# Reading the interface of a minibinder and a bacterial cupin

A phenylalanine in a loop was the landmark of this site. It belonged to our target, a bacterial ChrR-like cupin domain-containing protein, and shared the surface with strands bearing acidic and small hydrophobic side chains. Facing it was a helical minibinder of 92 residues.

Here is the target: MDELDHGSLLCVRCDDLPWKPSTFAAGLSVKDVAVTGGLEMQILRFEPGARLPLHKHECPEFIYVLEGELIVAGQRLSAGWASVASVGSVHSDIHSETGCVLVLVDRPL

And the starting binder: VEELKREMSELTEKILRRAREIYGEPIENNVTFVALARNLKPGIQMFATMPSLEAFYNYEREKLEELNLPDEAFRLLDEFYEKLKEANRLSQ

Every structure and outcome you will meet came from computation, and none was measured in an experiment. Each step made one swap in the parent, meaning the best binder so far, and only an improvement was carried forward.

## Step 1: Pro51Glu

Pro51Glu, in a binder loop, was predicted to be neutral. The proline had rested against target Phe24 and Ala25, whereas glutamate found no steady partner. The binder shifted, and its Lys41 gained a hydrogen bond to the backbone of target Pro108, perhaps offsetting the loss.

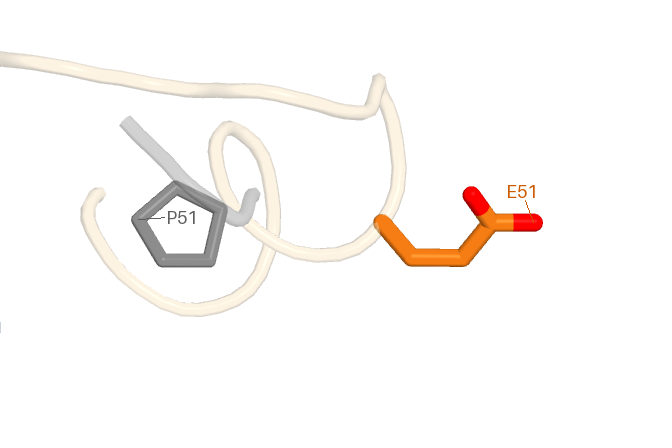
Pro51Glu with the old binder laid onto the new pose, the old side chain gray and the new orange; target residues, blue in close-ups, were too distant to draw. In every panel, a dashed line is a polar contact in that particular model; some don't hold up in repeat predictions, and the text doesn't count them.

## Step 2: Tyr59Trp

Tyr59Trp, in helix 4, left predicted binding about the same. Tyrosine had leaned on target Thr23, and the larger ring reached target Pro21 as well, but the extra contact brought no clear benefit.

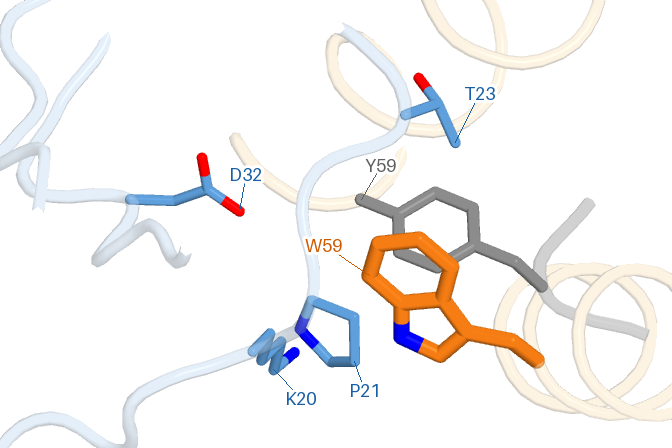
Tyr59Trp with target Lys20, Pro21, Thr23 and Asp32.

## Step 3: Met8Leu

In helix 1, Met8Leu was predicted to be harmless. Neither side chain steadily touched the target, and one hydrophobic residue probably stood in for the other, despite some reshuffling of contacts elsewhere.

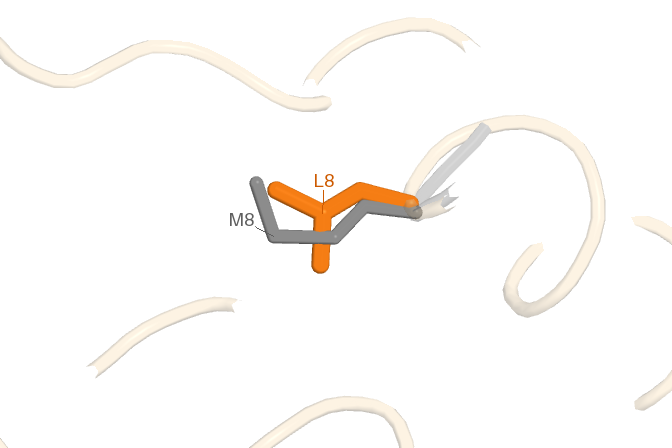
Met8Leu, with the old binder laid onto the new pose and no target residue nearby.

## Step 4: Arg38Ile

Arg38Ile, in helix 3, was expected to reduce affinity. Arginine had formed salt bridges with target Asp32 and Glu40 and lain against target Pro108. The variant could not be placed reliably, plausibly because a branched hydrocarbon offered that acidic patch no polar partner.

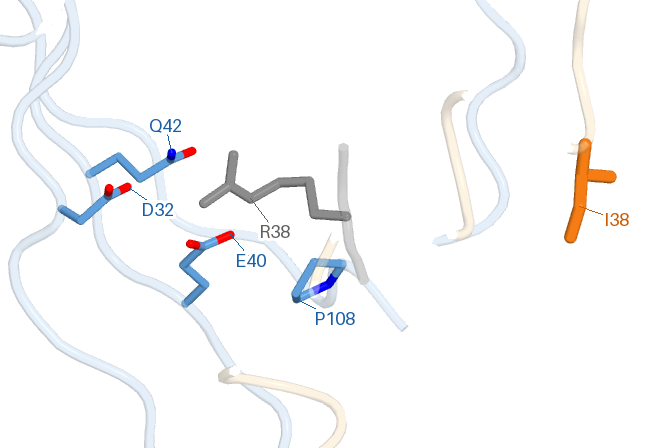
Arg38Ile laid onto the parent's pose, with target Asp32, Glu40, Gln42 and Pro108.

## Step 5: Arg38His

For Arg38His, the predicted effect was neutral. Histidine gave up the salt bridges and settled against target Phe24. Binder Asn39, Pro42 and Met50 left that ring, while Asn39 gained a hydrogen bond to target Thr23. So a rearranged interface could apparently make up for the missing bridges.

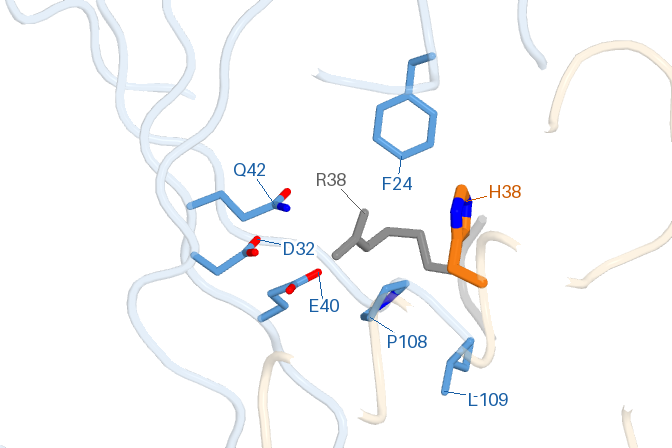
Arg38His with target Phe24, Asp32, Glu40, Gln42, Pro108 and Leu109.

## Step 6: Arg38Tyr

With Arg38Tyr, predicted binding was weaker. Arginine's charge was gone, and no dependable binding arrangement emerged. Since histidine had been tolerated, lost charge was unlikely to be the whole story; tyrosine may have been too large to settle as histidine did.

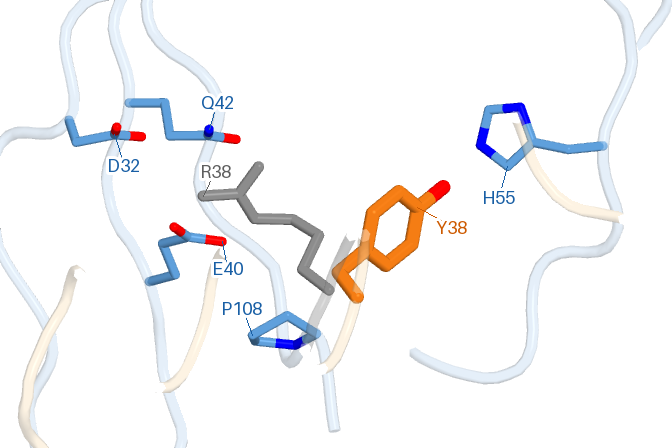
Arg38Tyr laid onto the parent's pose, with target Asp32, Glu40, Gln42, His55 and Pro108.

## Step 7: Phe33Ile

Phe33Ile, also in helix 3, was predicted to be deleterious. Phenylalanine had only grazed target Leu109, and the variant's placement was uncertain, so contacts explained little. Perhaps the ring supported the binder's own fold.

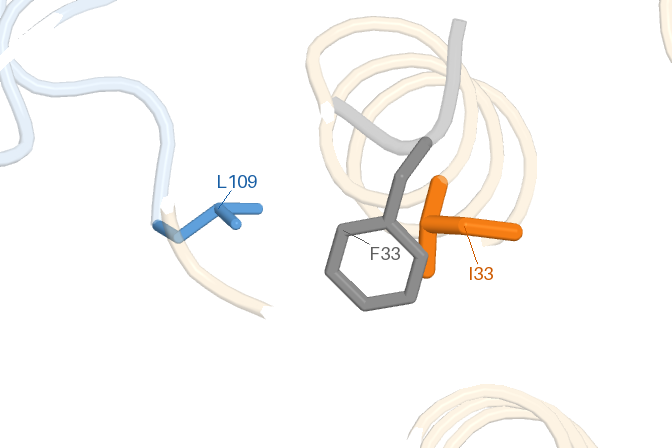
Phe33Ile laid onto the parent's pose, with target Leu109.

## Step 8: Pro51Ala

Back in the loop, Pro51Ala was expected to leave affinity about unchanged. Like glutamate, alanine lost proline's contacts with target Phe24 and Ala25, while binder Asn39 and Met46 picked up target Thr23. The proline therefore seemed replaceable.

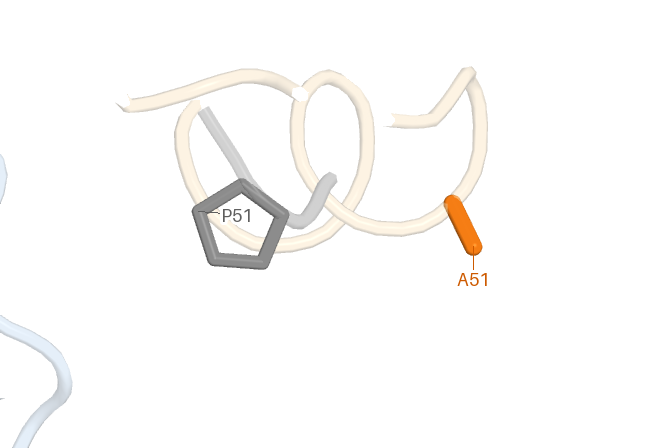
Pro51Ala, with the old binder laid onto the new pose and no target residue in range.

## Step 9: Ala37Leu

The predicted effect of Ala37Leu, in helix 3, was negative. Alanine had sat against target Leu109; with leucine, the binder had no trustworthy position. A spot that suited a methyl group may have lacked room for more, however well matched the chemistry.

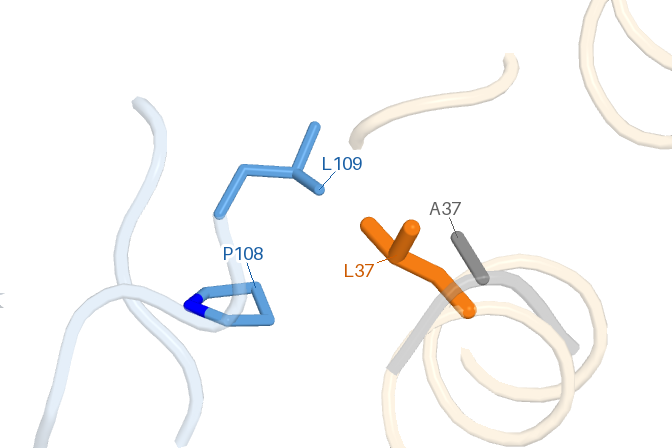
Ala37Leu with target Pro108 and Leu109.

## Step 10: Asn29Glu

Asn29Glu, in helix 2, was predicted to be harmful. Asparagine had hydrogen-bonded to the backbone of target Gly37, and the variant's docking was left in doubt. Glutamate was longer, negatively charged and unable to donate a hydrogen bond, any of which might have mattered.

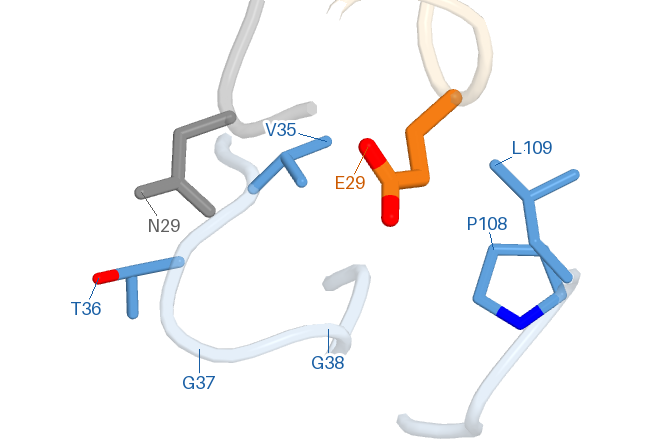
Asn29Glu laid onto the parent's pose, with target Val35, Thr36, Gly37, Gly38, Pro108 and Leu109.

## Step 11: Asn29Asp

Asn29Asp was also expected to reduce affinity, and it gave no reliable complex. Aspartate matched asparagine in size, so length alone could not account for both results. More likely, the backbone around target Gly37 preferred a neutral hydrogen-bond donor to a carboxylate.

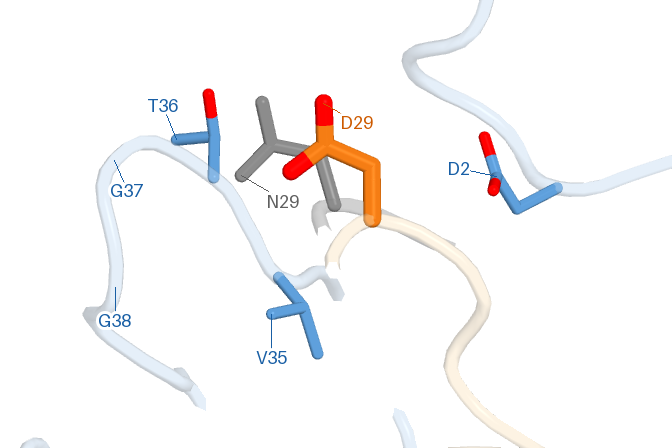
Asn29Asp with target Asp2, Val35, Thr36, Gly37 and Gly38.

## Step 12: Asn68Gly

Asn68Gly, in a binder loop, made predicted binding weaker. Asparagine had no lasting contact with the target, so the interface did not explain why the placement became uncertain. Glycine may have loosened the loop.

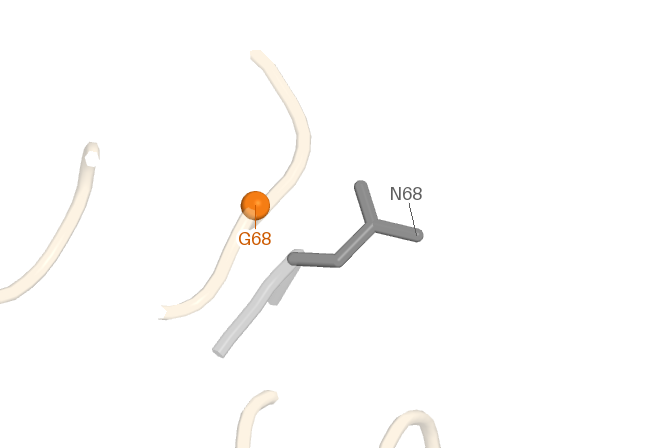
Asn68Gly, with no target residue close enough to draw.

## Step 13: Tyr59Gln

Tyr59Gln was expected to enhance affinity, and this variant became the parent. Glutamine kept helix 4 against target Thr23 and added a hydrogen bond to the backbone of target Pro21. Binder Lys63 also no longer sat near the like-charged target Lys20, although binder Pro42 lost its contact with target Phe24.

Recall that tryptophan had reached target Pro21 too, without benefit. The comparison suggested that offering an amide to a backbone carbonyl was worth more here than added bulk, though reduced repulsion may have contributed.

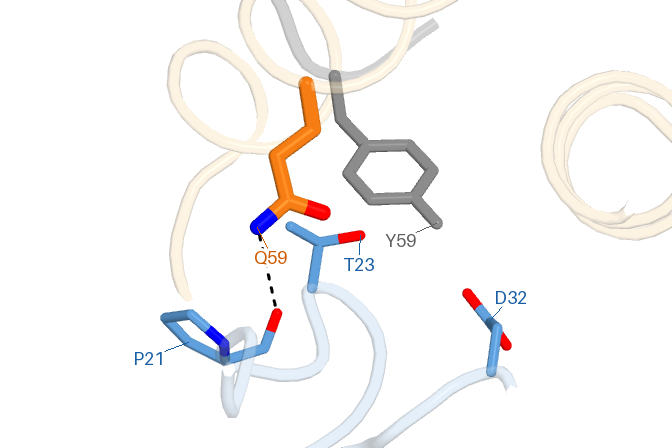
Tyr59Gln with target Pro21, Thr23 and Asp32.

## Step 14: Gly43Ala

On the new parent, Gly43Ala was predicted to be strongly deleterious. This helix 3 glycine had no steady target partner, and the variant could not be positioned with confidence. Contacts gave no explanation, but even a methyl group might have crowded the binder's interior.

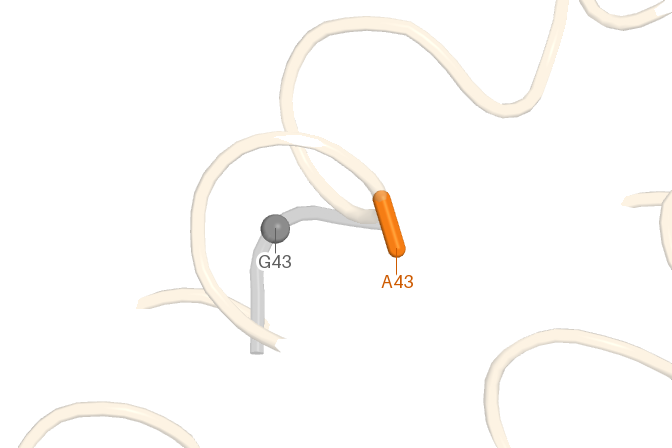
Gly43Ala, with no target residue within drawing distance.

## Step 15: Thr49Lys

Predicted binding was far weaker with Thr49Lys. The loop threonine had just brushed target Phe24 and Pro53, and lysine left the binding geometry unresolved. A long, charged side chain was plausibly a poor neighbour for those nonpolar rings.

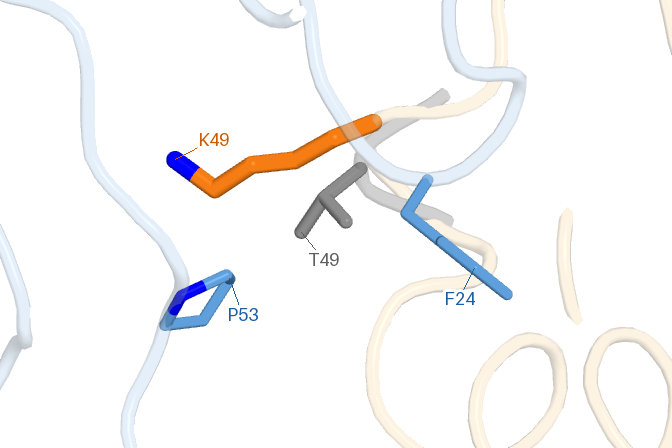
Thr49Lys with target Phe24 and Pro53.

## Step 16: Pro42Met

Pro42Met, in helix 3, was predicted to be highly beneficial, and it joined Gln59 in the parent. Proline had by then no steady target contact. Methionine reached target Phe24, and binder Met46 regained its contact with target Pro53.

A flexible, sulfur-containing side chain probably fitted the aromatic ring well. Removing proline also restored a backbone amide hydrogen, which may have steadied the helix. This swap could not separate the two effects.

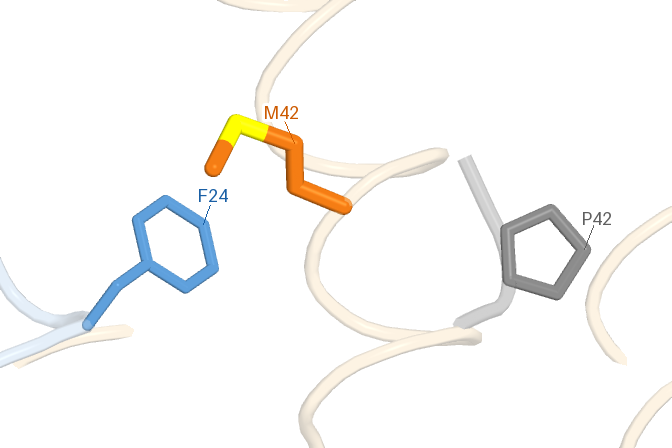
Pro42Met with target Phe24, the old binder laid onto the new pose.

## Step 17: Phe33Ile

Phe33Ile, now alongside Met42 and Gln59, again had a negative predicted effect. Phenylalanine had no steady target contact in this parent, and isoleucine only skimmed target Leu109. Binder Ile27 and Glu28 gained contacts, but binder Val31 left target Ala34, and Gln59 lost its hydrogen bond to target Pro21. The ring's role thus looked indirect, perhaps keeping the binding face aligned.

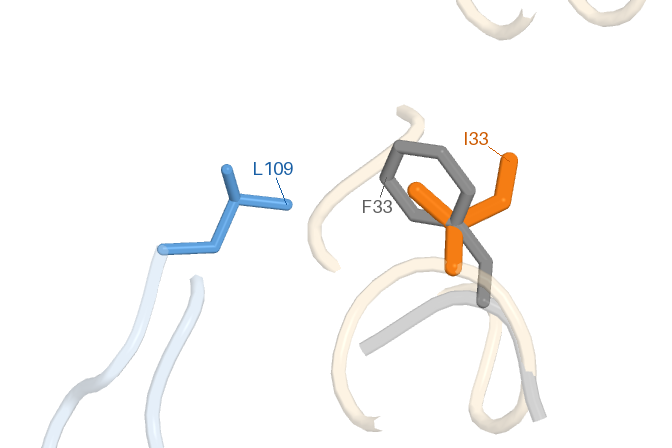
Phe33Ile with target Leu109.

## The design with Pro42Met and Tyr59Gln

The best design overall carried Pro42Met and Tyr59Gln. Its interface was modelled with confidence, and its predicted binding was far stronger than that of the start.

Its sequence was: VEELKREMSELTEKILRRAREIYGEPIENNVTFVALARNLKMGIQMFATMPSLEAFYNQEREKLEELNLPDEAFRLLDEFYEKLKEANRLSQ

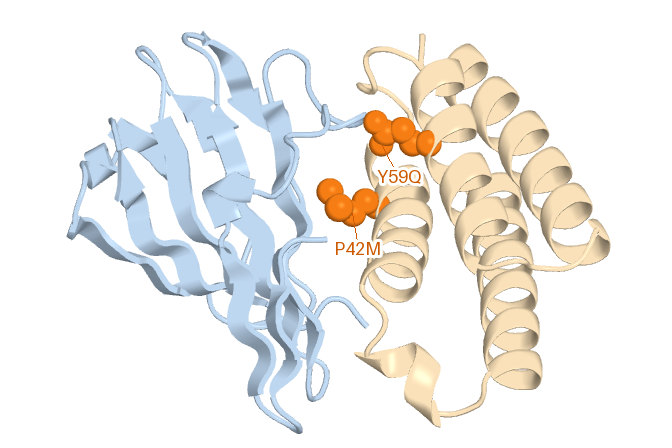
The final complex, with the target pale blue, the binder pale orange, and the Pro42Met and Tyr59Gln side chains as orange spheres.

So what did this target want? The predictions favored a largely hydrophobic cradle for target Phe24, with methionine at binder position 42 joining Asn39, Met46, Met50, Phe56 and the replaceable Pro51. At binder position 59, they preferred glutamine, able to bond to the backbone of target Pro21, over an aromatic ring.

Along helix 3, the favored design set compact hydrophobic residues, Val31, Val34 and Ala37, against target Ala34, Val35, Pro108 and Leu109. Binder Gln45 hydrogen-bonded to target Glu58, and binder Arg38 paired with target Asp32 and Glu40, though histidine was tolerated in its place.

In the binder, the predictions argued against isoleucine or tyrosine at 38, leucine at 37, lysine at 49 and acids at 29, even though Asn29 was not among the final contacts. They also favored keeping Phe33, Gly43 and Asn68, which seemed to matter with little or no direct hold on the target.